Biochemist: The target is a DUF2442 domain-containing protein from Chloroflexota.

Target sequence: MYMHHIIAINLLGGYSLEVEFSDGLRKVIDLTPYIGEGISAALLDEAYFRQVAIESGGGLAWPNGYDFCPNFLYSDVGSLALAV

Starting minibinder: PSPLEQLEEAIKKVDEMVENGEPPVDIHKFMKNAIYEYSDLFEELGDKKVEEKFNEYTEVEGAGVDFADLEKVDLLIKLFKELFRAAIKKLRQ

In silico complex, binder last:
């Protein structure tokens, strides 16, 4: 039941970013499937999307409070593009 | 304060935030920060019930929380308390 912790992010354009976890894992994550409805609709504006930050829980958050659990991003579900 | 007292205080804080009508986003942020803070304790306990509740919480939290979805926020609160109560039960053994 380990809680992973993001320590760095690199915005790649569109709704994709590279994250580095505290254990040294680096992965590219495309967030497009997870945004666009409800409170996350604000993230469709790329200028707003770029306001992402690492929050104290080790995940990602935006100013309106929308966030991603770091364990979700660490899992295979969060890295759908890597199988190719 | 002891680990048991810390976990009890976290549950009490969530109950207080709900009673005071604090915004769901603030309640969610408190809960995730508390889970992060106590994750080492939960792992050290090595208890299957604690592990099941931890995984259940993170699965429901998943890919972002829409704080207008009050049913999801209420479910996360329920799972938070179940997780912390399972840990308290283990500590009392």
């Amino acid at each position: 039941m380990y809680m992973h912790h993001i320590i760095a992010i690199n915005l790649l354009g569109g709704y994709s970013l590279e994250v580095e976890f505290s254990d040294g894992l680096r992965k590219v994550i495309d967030l497009t499937p997870y945004i666009g409805e409800g409170i996350s609709a604000a993230l469709l504006d790329e200028a707003y999307f770029r306001q992402v930050a690492i929050e104290s829980g080790g995940g990602l958050a935006w100013p309106n409070g929308y966030d991603f659990c770091p364990n979700f991003l660490y899992s295979d579900v969060g890295s759908l593009a890597l199988a190719v | 304060p002891s680990p048991l007292e810390q976990l009890e205080e976290a549950i009490k804080k969530v109950d207080e935030m709900v009673e005071n009508g604090e915004p769901p986003v603030d309640i969610h942020k408190f809960m995730k920060n508390a889970i992060y803070e106590y994750s080492d304790l939960f792992e050290e306990l090595g208890d299957k019930k604690v592990e099941e509740k931890f995984n259940e919480y993170t699965e429901v939290e998943g890919a972002g929380v829409d704080f207008a979805d009050l049913e999801k926020v209420d479910l996360l609160i329920k799972l938070f308390k179940e997780l912390f109560r399972a840990a308290i039960k283990k500590l009392r053994q």

Every structure and outcome we discuss is computed rather than measured.

Round one changes binder lysine 32, which forms salt bridges with target Glu55 and Asp67, to asparagine. What do you predict for target engagement?

Structural biologist: Probably weaker engagement, with no reliable bound pose. Asparagine is shorter and neutral, so it presumably cannot bridge those acids.

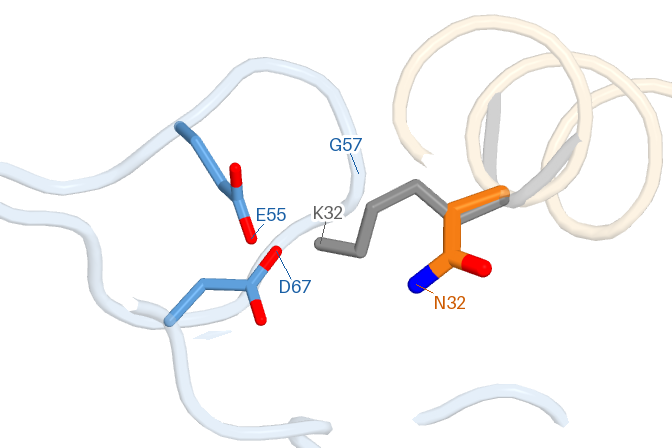
Lysine 32 to asparagine, overlaid on the earlier pose, with the old side chain gray, the new orange, and target Glu55, Gly57 and Asp67 blue. Here and below, any dashes link polar atoms that lie close in one sampled model; the discussion ignores those that don't recur across predictions.

Biochemist: Binder Phe54 contacts target Met1 and Met3, and binder Asp66 contacts target Ile39. Does phenylalanine 54 to tyrosine with aspartate 66 to methionine raise, lower or preserve binding?

Structural biologist: It lowers predicted binding. The placement is uncertain, and either the added hydroxyl or the lost charge could be responsible.

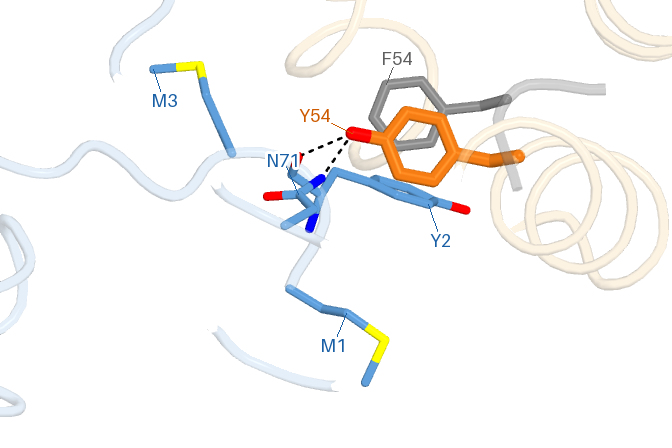
Phenylalanine 54 to tyrosine, near target Met1, Tyr2 and Met3.

Biochemist: Binder His28 hydrogen-bonds to target Asp67. After histidine 28 to lysine, plus aspartate 66 to valine beside target Ile39, does it bind more or less avidly?

Structural biologist: Less avidly, the prediction suggests. Both substitutions look chemically complementary, and without a dependable pose the loss goes unexplained.

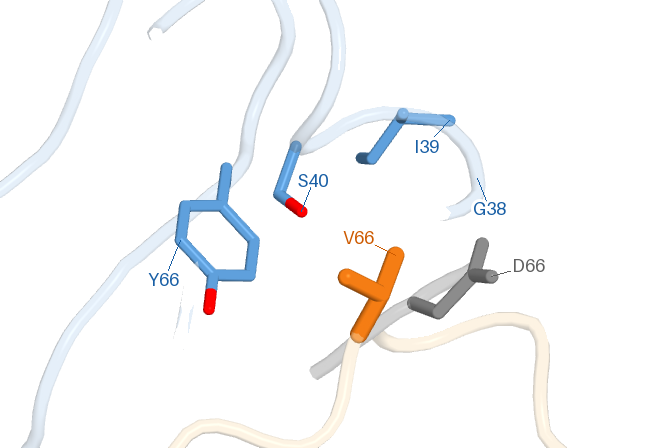
Aspartate 66 to valine, near target Ile39 and Tyr66.

Biochemist: Binder Thr58 rests against target Cys69. Is threonine 58 to asparagine expected to increase affinity?

Structural biologist: No, a decrease is expected. The new contacts are unclear, but the more polar asparagine lacks threonine's methyl group and may pack less well.

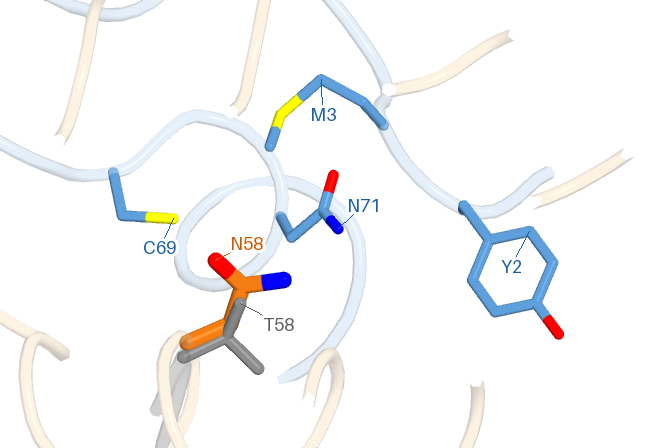
Threonine 58 to asparagine, near target Cys69 and Asn71.

Biochemist: Next come tyrosine 36 to threonine and phenylalanine 54 to arginine. Both rings touch target Met3; the first also reaches target Gly57, the second Met1. Is this variant worse at binding than the running best?

Structural biologist: Yes, it is predicted to be worse, with no convincing pose. Removing both rings may strip nonpolar cover from the target's methionines.

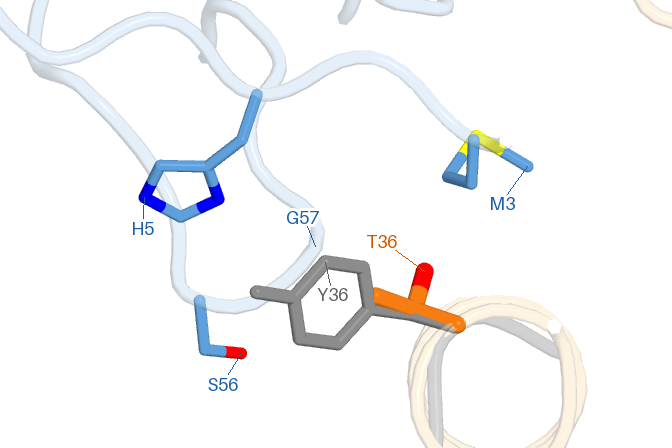
Tyrosine 36 to threonine, overlaid on the earlier pose near target Met3 and Gly57.

Biochemist: Binder Asp47 sits in a loop without lasting target contact. Good or bad for binding: aspartate 47 to serine?

Structural biologist: Good, by prediction, and it becomes the running best. Ser47 only grazes target Tyr2. However, binder Glu43 now meets target Met1, binder Phe54 meets target Tyr2, and binder Gly62 makes a backbone hydrogen bond with target Cys69, while binder Tyr36 leaves target Met3. The benefit may therefore be indirect.

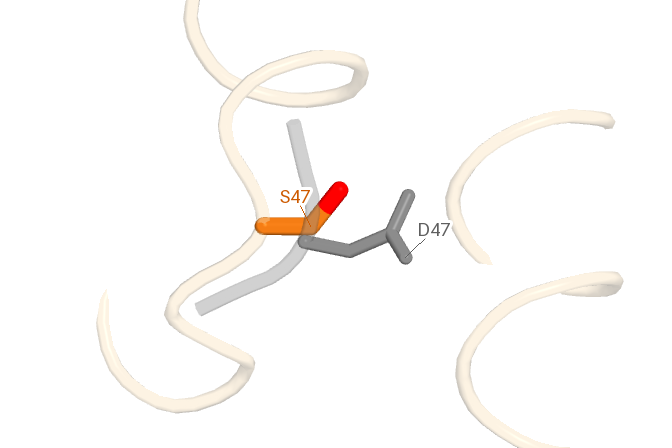
Aspartate 47 to serine, with no target residue close enough to draw.

Biochemist: Binder Glu43 lies against target Met1 and Tyr2, hydrogen-bonding to their backbone, and binder Gly64 pairs backbones with target Asp67. How would glutamate 43 to arginine with glycine 64 to arginine affect engagement?

Structural biologist: Much weaker engagement is predicted, without a trustworthy pose. Arginine cannot accept hydrogen bonds as glutamate does, and it might distort the glycine's loop; either could matter.

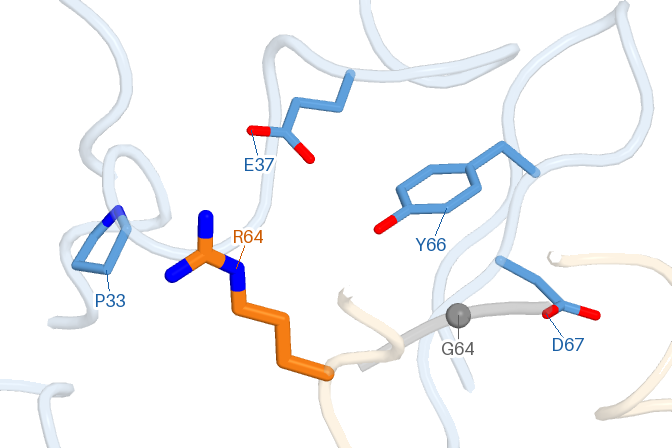
Glycine 64 to arginine, overlaid on the earlier pose near target Tyr66 and Asp67.

Biochemist: Binder Asn33 brushes target Ser56. Does asparagine 33 to histidine, with glutamate 43 to methionine at the target's N-terminus, raise, lower or preserve binding?

Structural biologist: It sharply lowers computed binding and leaves the pose unresolved. Methionine would forfeit glutamate's hydrogen bonds, though the histidine may contribute too.

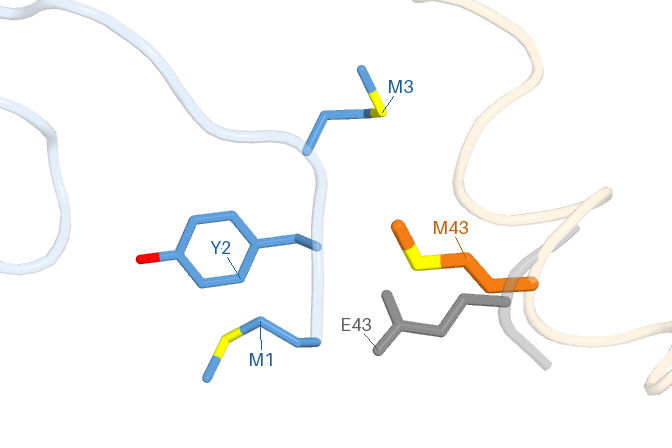
Glutamate 43 to methionine, near target Met1, Tyr2 and Met3.

Biochemist: Binder Glu61 touches target Cys69, near the like-charged Asp67. Binder Ala63 nestles among target Tyr34, Phe68 and Phe72, its backbone bonding to target Tyr66. After glutamate 61 to leucine and alanine 63 to glutamate, is binding more or less avid?

Structural biologist: Less avid, as modelled, with uncertain contacts. Putting a charge among those aromatic rings may outweigh any relief from repulsion.

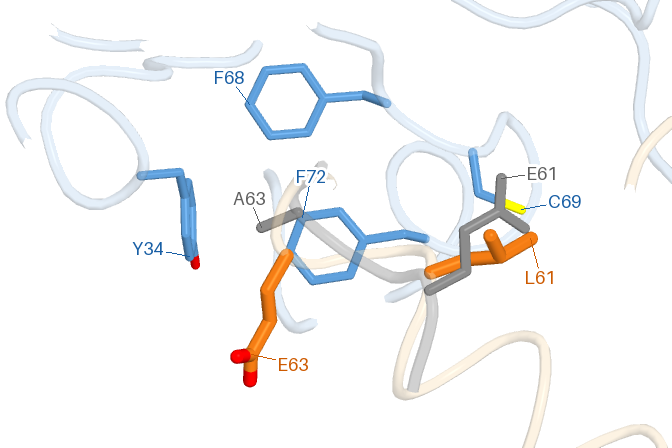
Alanine 63 to glutamate and glutamate 61 to leucine, near target Tyr34, Phe68, Cys69 and Phe72.

Biochemist: Is glutamate 43 to leucine, at target Met1 and Tyr2, with threonine 58 to phenylalanine, at target Cys69, expected to increase affinity?

Structural biologist: No, a decrease is expected. No clear pose emerges, but lost hydrogen bonds and crowding by the ring are both plausible causes.

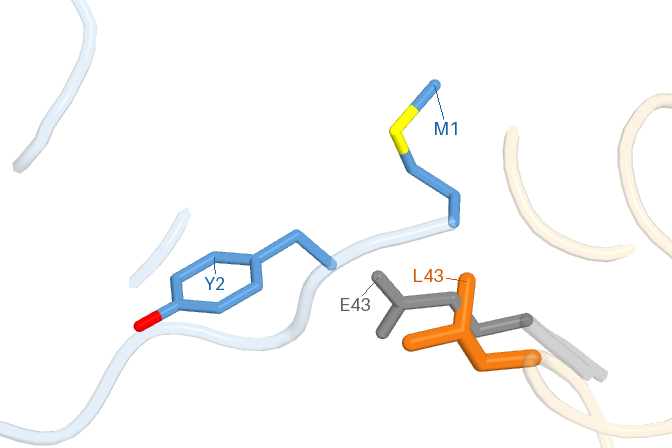
Glutamate 43 to leucine, near target Met1 and Tyr2.

Biochemist: Is threonine 58 to valine alone, at that same Cys69 contact, worse than the running best?

Structural biologist: No, predicted binding is comparable, and threonine stays. Valine meets target Asn71 instead, while binder Gly62 and Ala63 lose their backbone hydrogen bonds. Unlike asparagine, it keeps threonine's compact, branched shape, which may explain the tolerance.

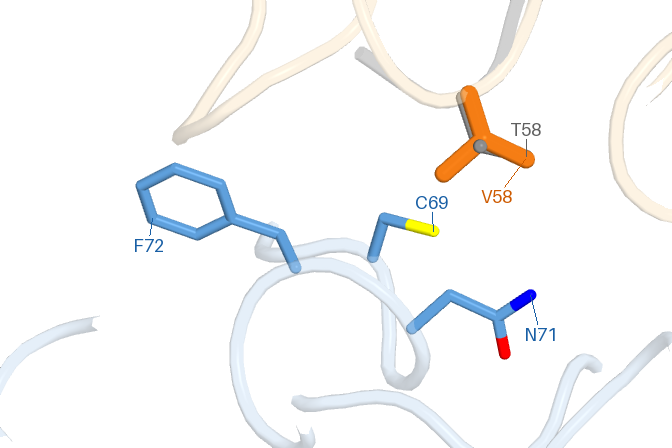
Threonine 58 to valine, near target Cys69, Asn71 and Phe72.

Biochemist: Good or bad for binding: glutamate 43 to leucine, again at the target's N-terminus, with glycine 64 to valine, where the backbone bonds to target Asp67?

Structural biologist: Very bad, in the prediction, with no credible pose. The earlier Leu43 variant suffers less, hinting that the loop needs glycine's flexibility, although Val64 is not tested alone.

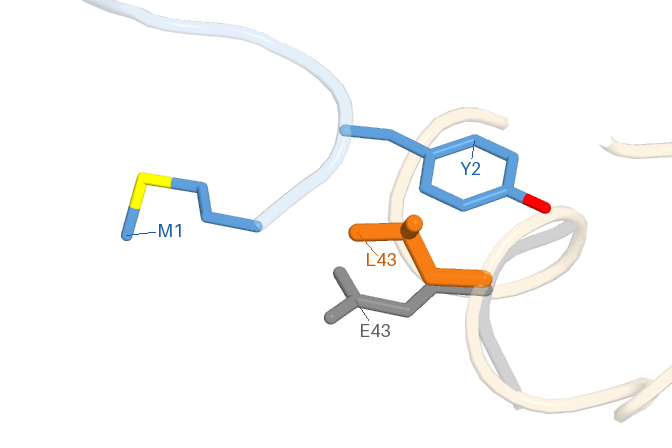
Glutamate 43 to leucine, overlaid on the earlier pose near target Met1 and Tyr2.

Biochemist: Binder Lys29 forms salt bridges with target Glu55 and Asp67 and bonds to the target's Gly65 backbone. What do you predict for lysine 29 to asparagine, with serine 47 to valine near target Tyr2?

Structural biologist: Probably much weaker engagement. The arrangement is uncertain; losing the salt bridges or altering the serine's loop could each hurt.

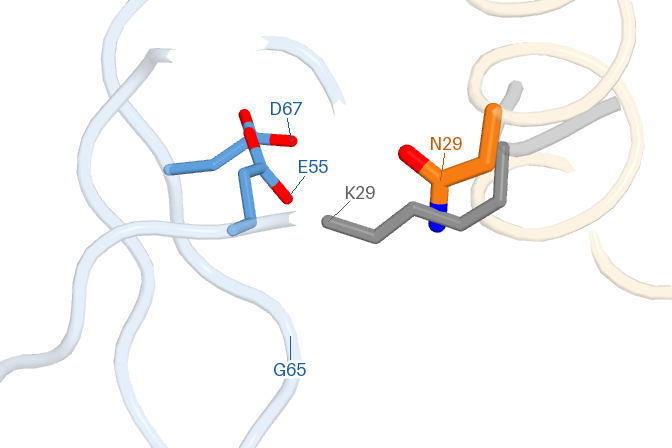
Lysine 29 to asparagine, overlaid on the earlier pose near target Glu55, Gly65 and Asp67.

Biochemist: Does lysine 29 to leucine, at those same acids, raise, lower or preserve binding alongside glycine 62 to proline, at the backbone bond with target Cys69?

Structural biologist: It greatly lowers predicted binding, with no settled pose. Leucine lacks the charge, while proline restricts the backbone and has no amide hydrogen, so both are suspects.

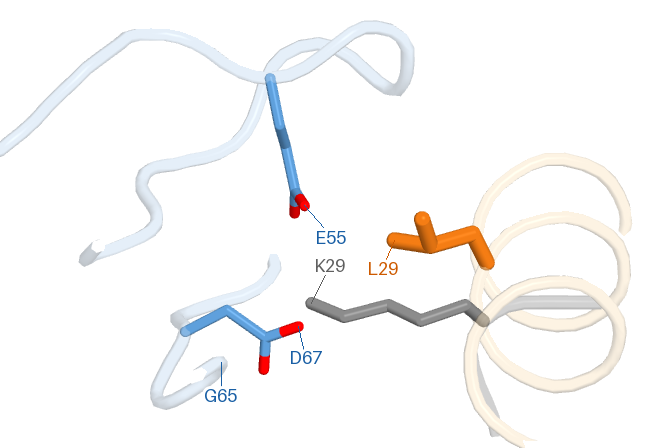
Lysine 29 to leucine, near target Glu55, Gly65 and Asp67.

Biochemist: Binder Val65 lightly touches target Ile39, Tyr66 and Asp67. After valine 65 to alanine, does it bind more or less avidly?

Structural biologist: Less avidly, by prediction, although Ala65 gains a backbone hydrogen bond to target Asp67. The contacts don't explain this; perhaps valine helps shape the loop.

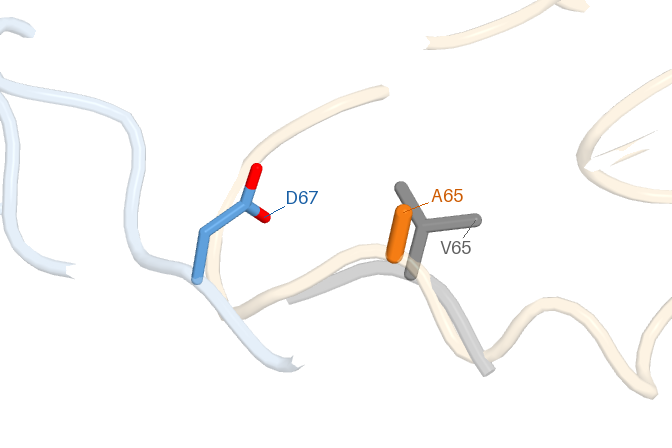
Valine 65 to alanine, near target Asp67.

Biochemist: Binder Phe54 lies against target Tyr2 and Met3. Is phenylalanine 54 to valine expected to increase affinity?

Structural biologist: No, little change is expected, and phenylalanine stays. Valine keeps target Tyr2, binder Ile35 and Ser39 take up target Met3, and binder Asn33 bonds to the target's Gly57 backbone. These gains may offset the backbone hydrogen bonds lost from binder residues 62 to 64.

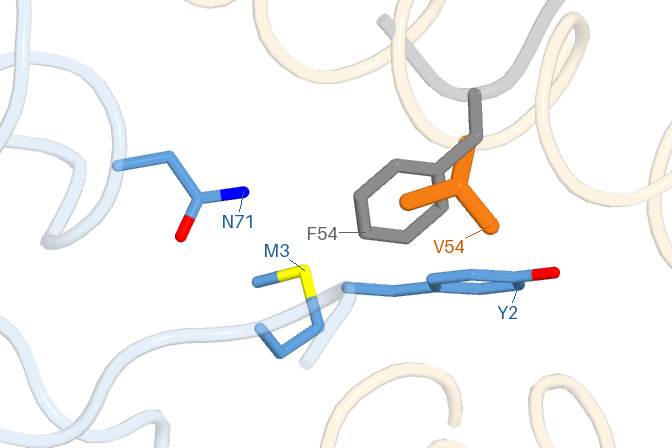
Phenylalanine 54 to valine, near target Tyr2, Met3 and Asn71.

Biochemist: Binder Glu59 has no persistent target contact, while Glu61 sits by target Cys69 and Asp67. Is glutamate 59 to lysine with glutamate 61 to tryptophan worse than the running best?

Structural biologist: No, it is predicted to be far better and becomes the running best. Trp61 hydrogen-bonds to target Asp67 and spreads across target residues Asp67 to Pro70. Lys59 makes no steady contact, and binder Lys29 loses target Glu55 and Gly65. Replacing a repelling charge with a broad ring plausibly helps, but the two substitutions are not separated.

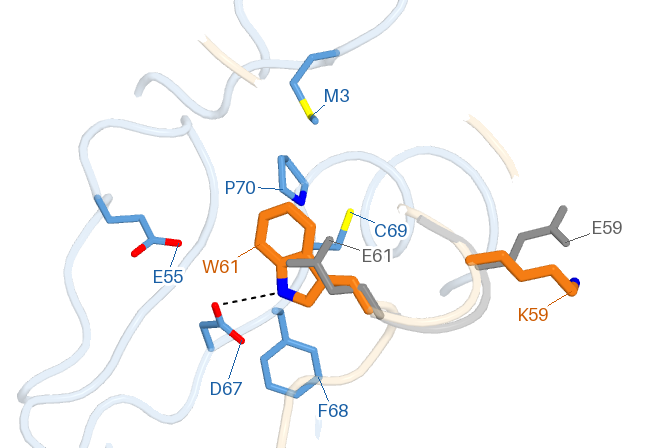
Glutamate 61 to tryptophan and glutamate 59 to lysine, with target Asp67, Phe68, Cys69 and Pro70.

Biochemist: Binder Val14 makes no stable target contact, and binder Ser39 skims target Tyr2 and Met3. Good or bad: valine 14 to leucine with serine 39 to alanine?

Structural biologist: Good for predicted binding, and both are kept. Their contacts are unchanged and offer no explanation. Both new residues favor helices, so they may steady the binder.

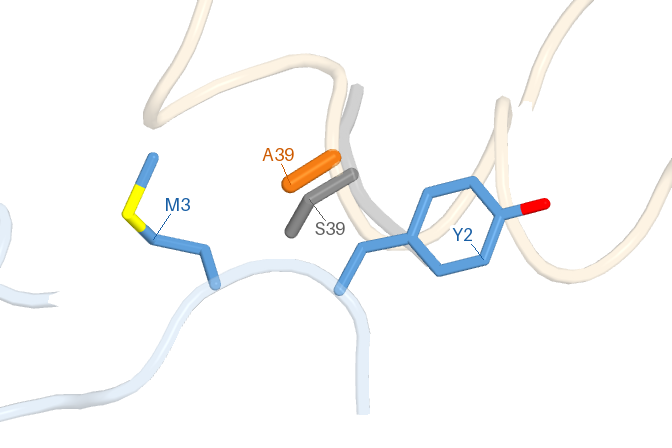
Serine 39 to alanine, near target Tyr2 and Met3.

Biochemist: Which design is best overall?

Structural biologist: The one carrying Leu14, Ala39, Ser47, Lys59 and Trp61. Its interface is confidently modelled, and its predicted binding is far better than the starting design's.

Final sequence: PSPLEQLEEAIKKLDEMVENGEPPVDIHKFMKNAIYEYADLFEELGSKKVEEKFNEYTKVWGAGVDFADLEKVDLLIKLFKELFRAAIKKLRQ

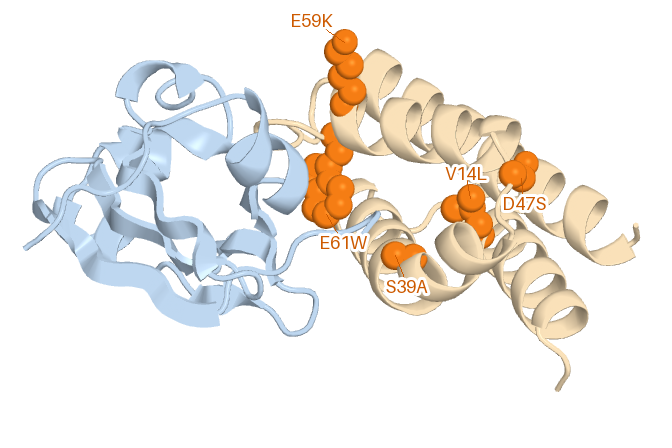
The final complex, with the target pale blue, the binder pale orange and the substituted side chains as orange spheres.

Biochemist: What does this target want from a binder?

Structural biologist: The predictions favor positive charge and hydrogen-bond donors facing target Glu55 and Asp67, supplied by binder Lys32, His28 and Tyr36. They also favor tryptophan at binder position 61, tried together with Lys59, covering target Asp67 to Pro70.

The binder's adjoining loop does best with Gly62 and Gly64 for backbone pairing, small Ala63 among the target's aromatics, Val65 retained, and Asp66 and Phe67 against target Ile39. The target's N-terminus suits hydrogen bonds from binder Glu43 and nonpolar packing from Phe42 and Phe54, though valine is tolerated at 54. Binder position 58 suits compact threonine or valine, and 47 prefers serine to aspartate.

The predictions argue against neutralizing binder Lys32 or trimming Val65. Replacing binder Lys29 or Glu43, or putting bulk, charge or proline into positions 62 to 64, also looks unfavorable, although that evidence comes only from paired substitutions.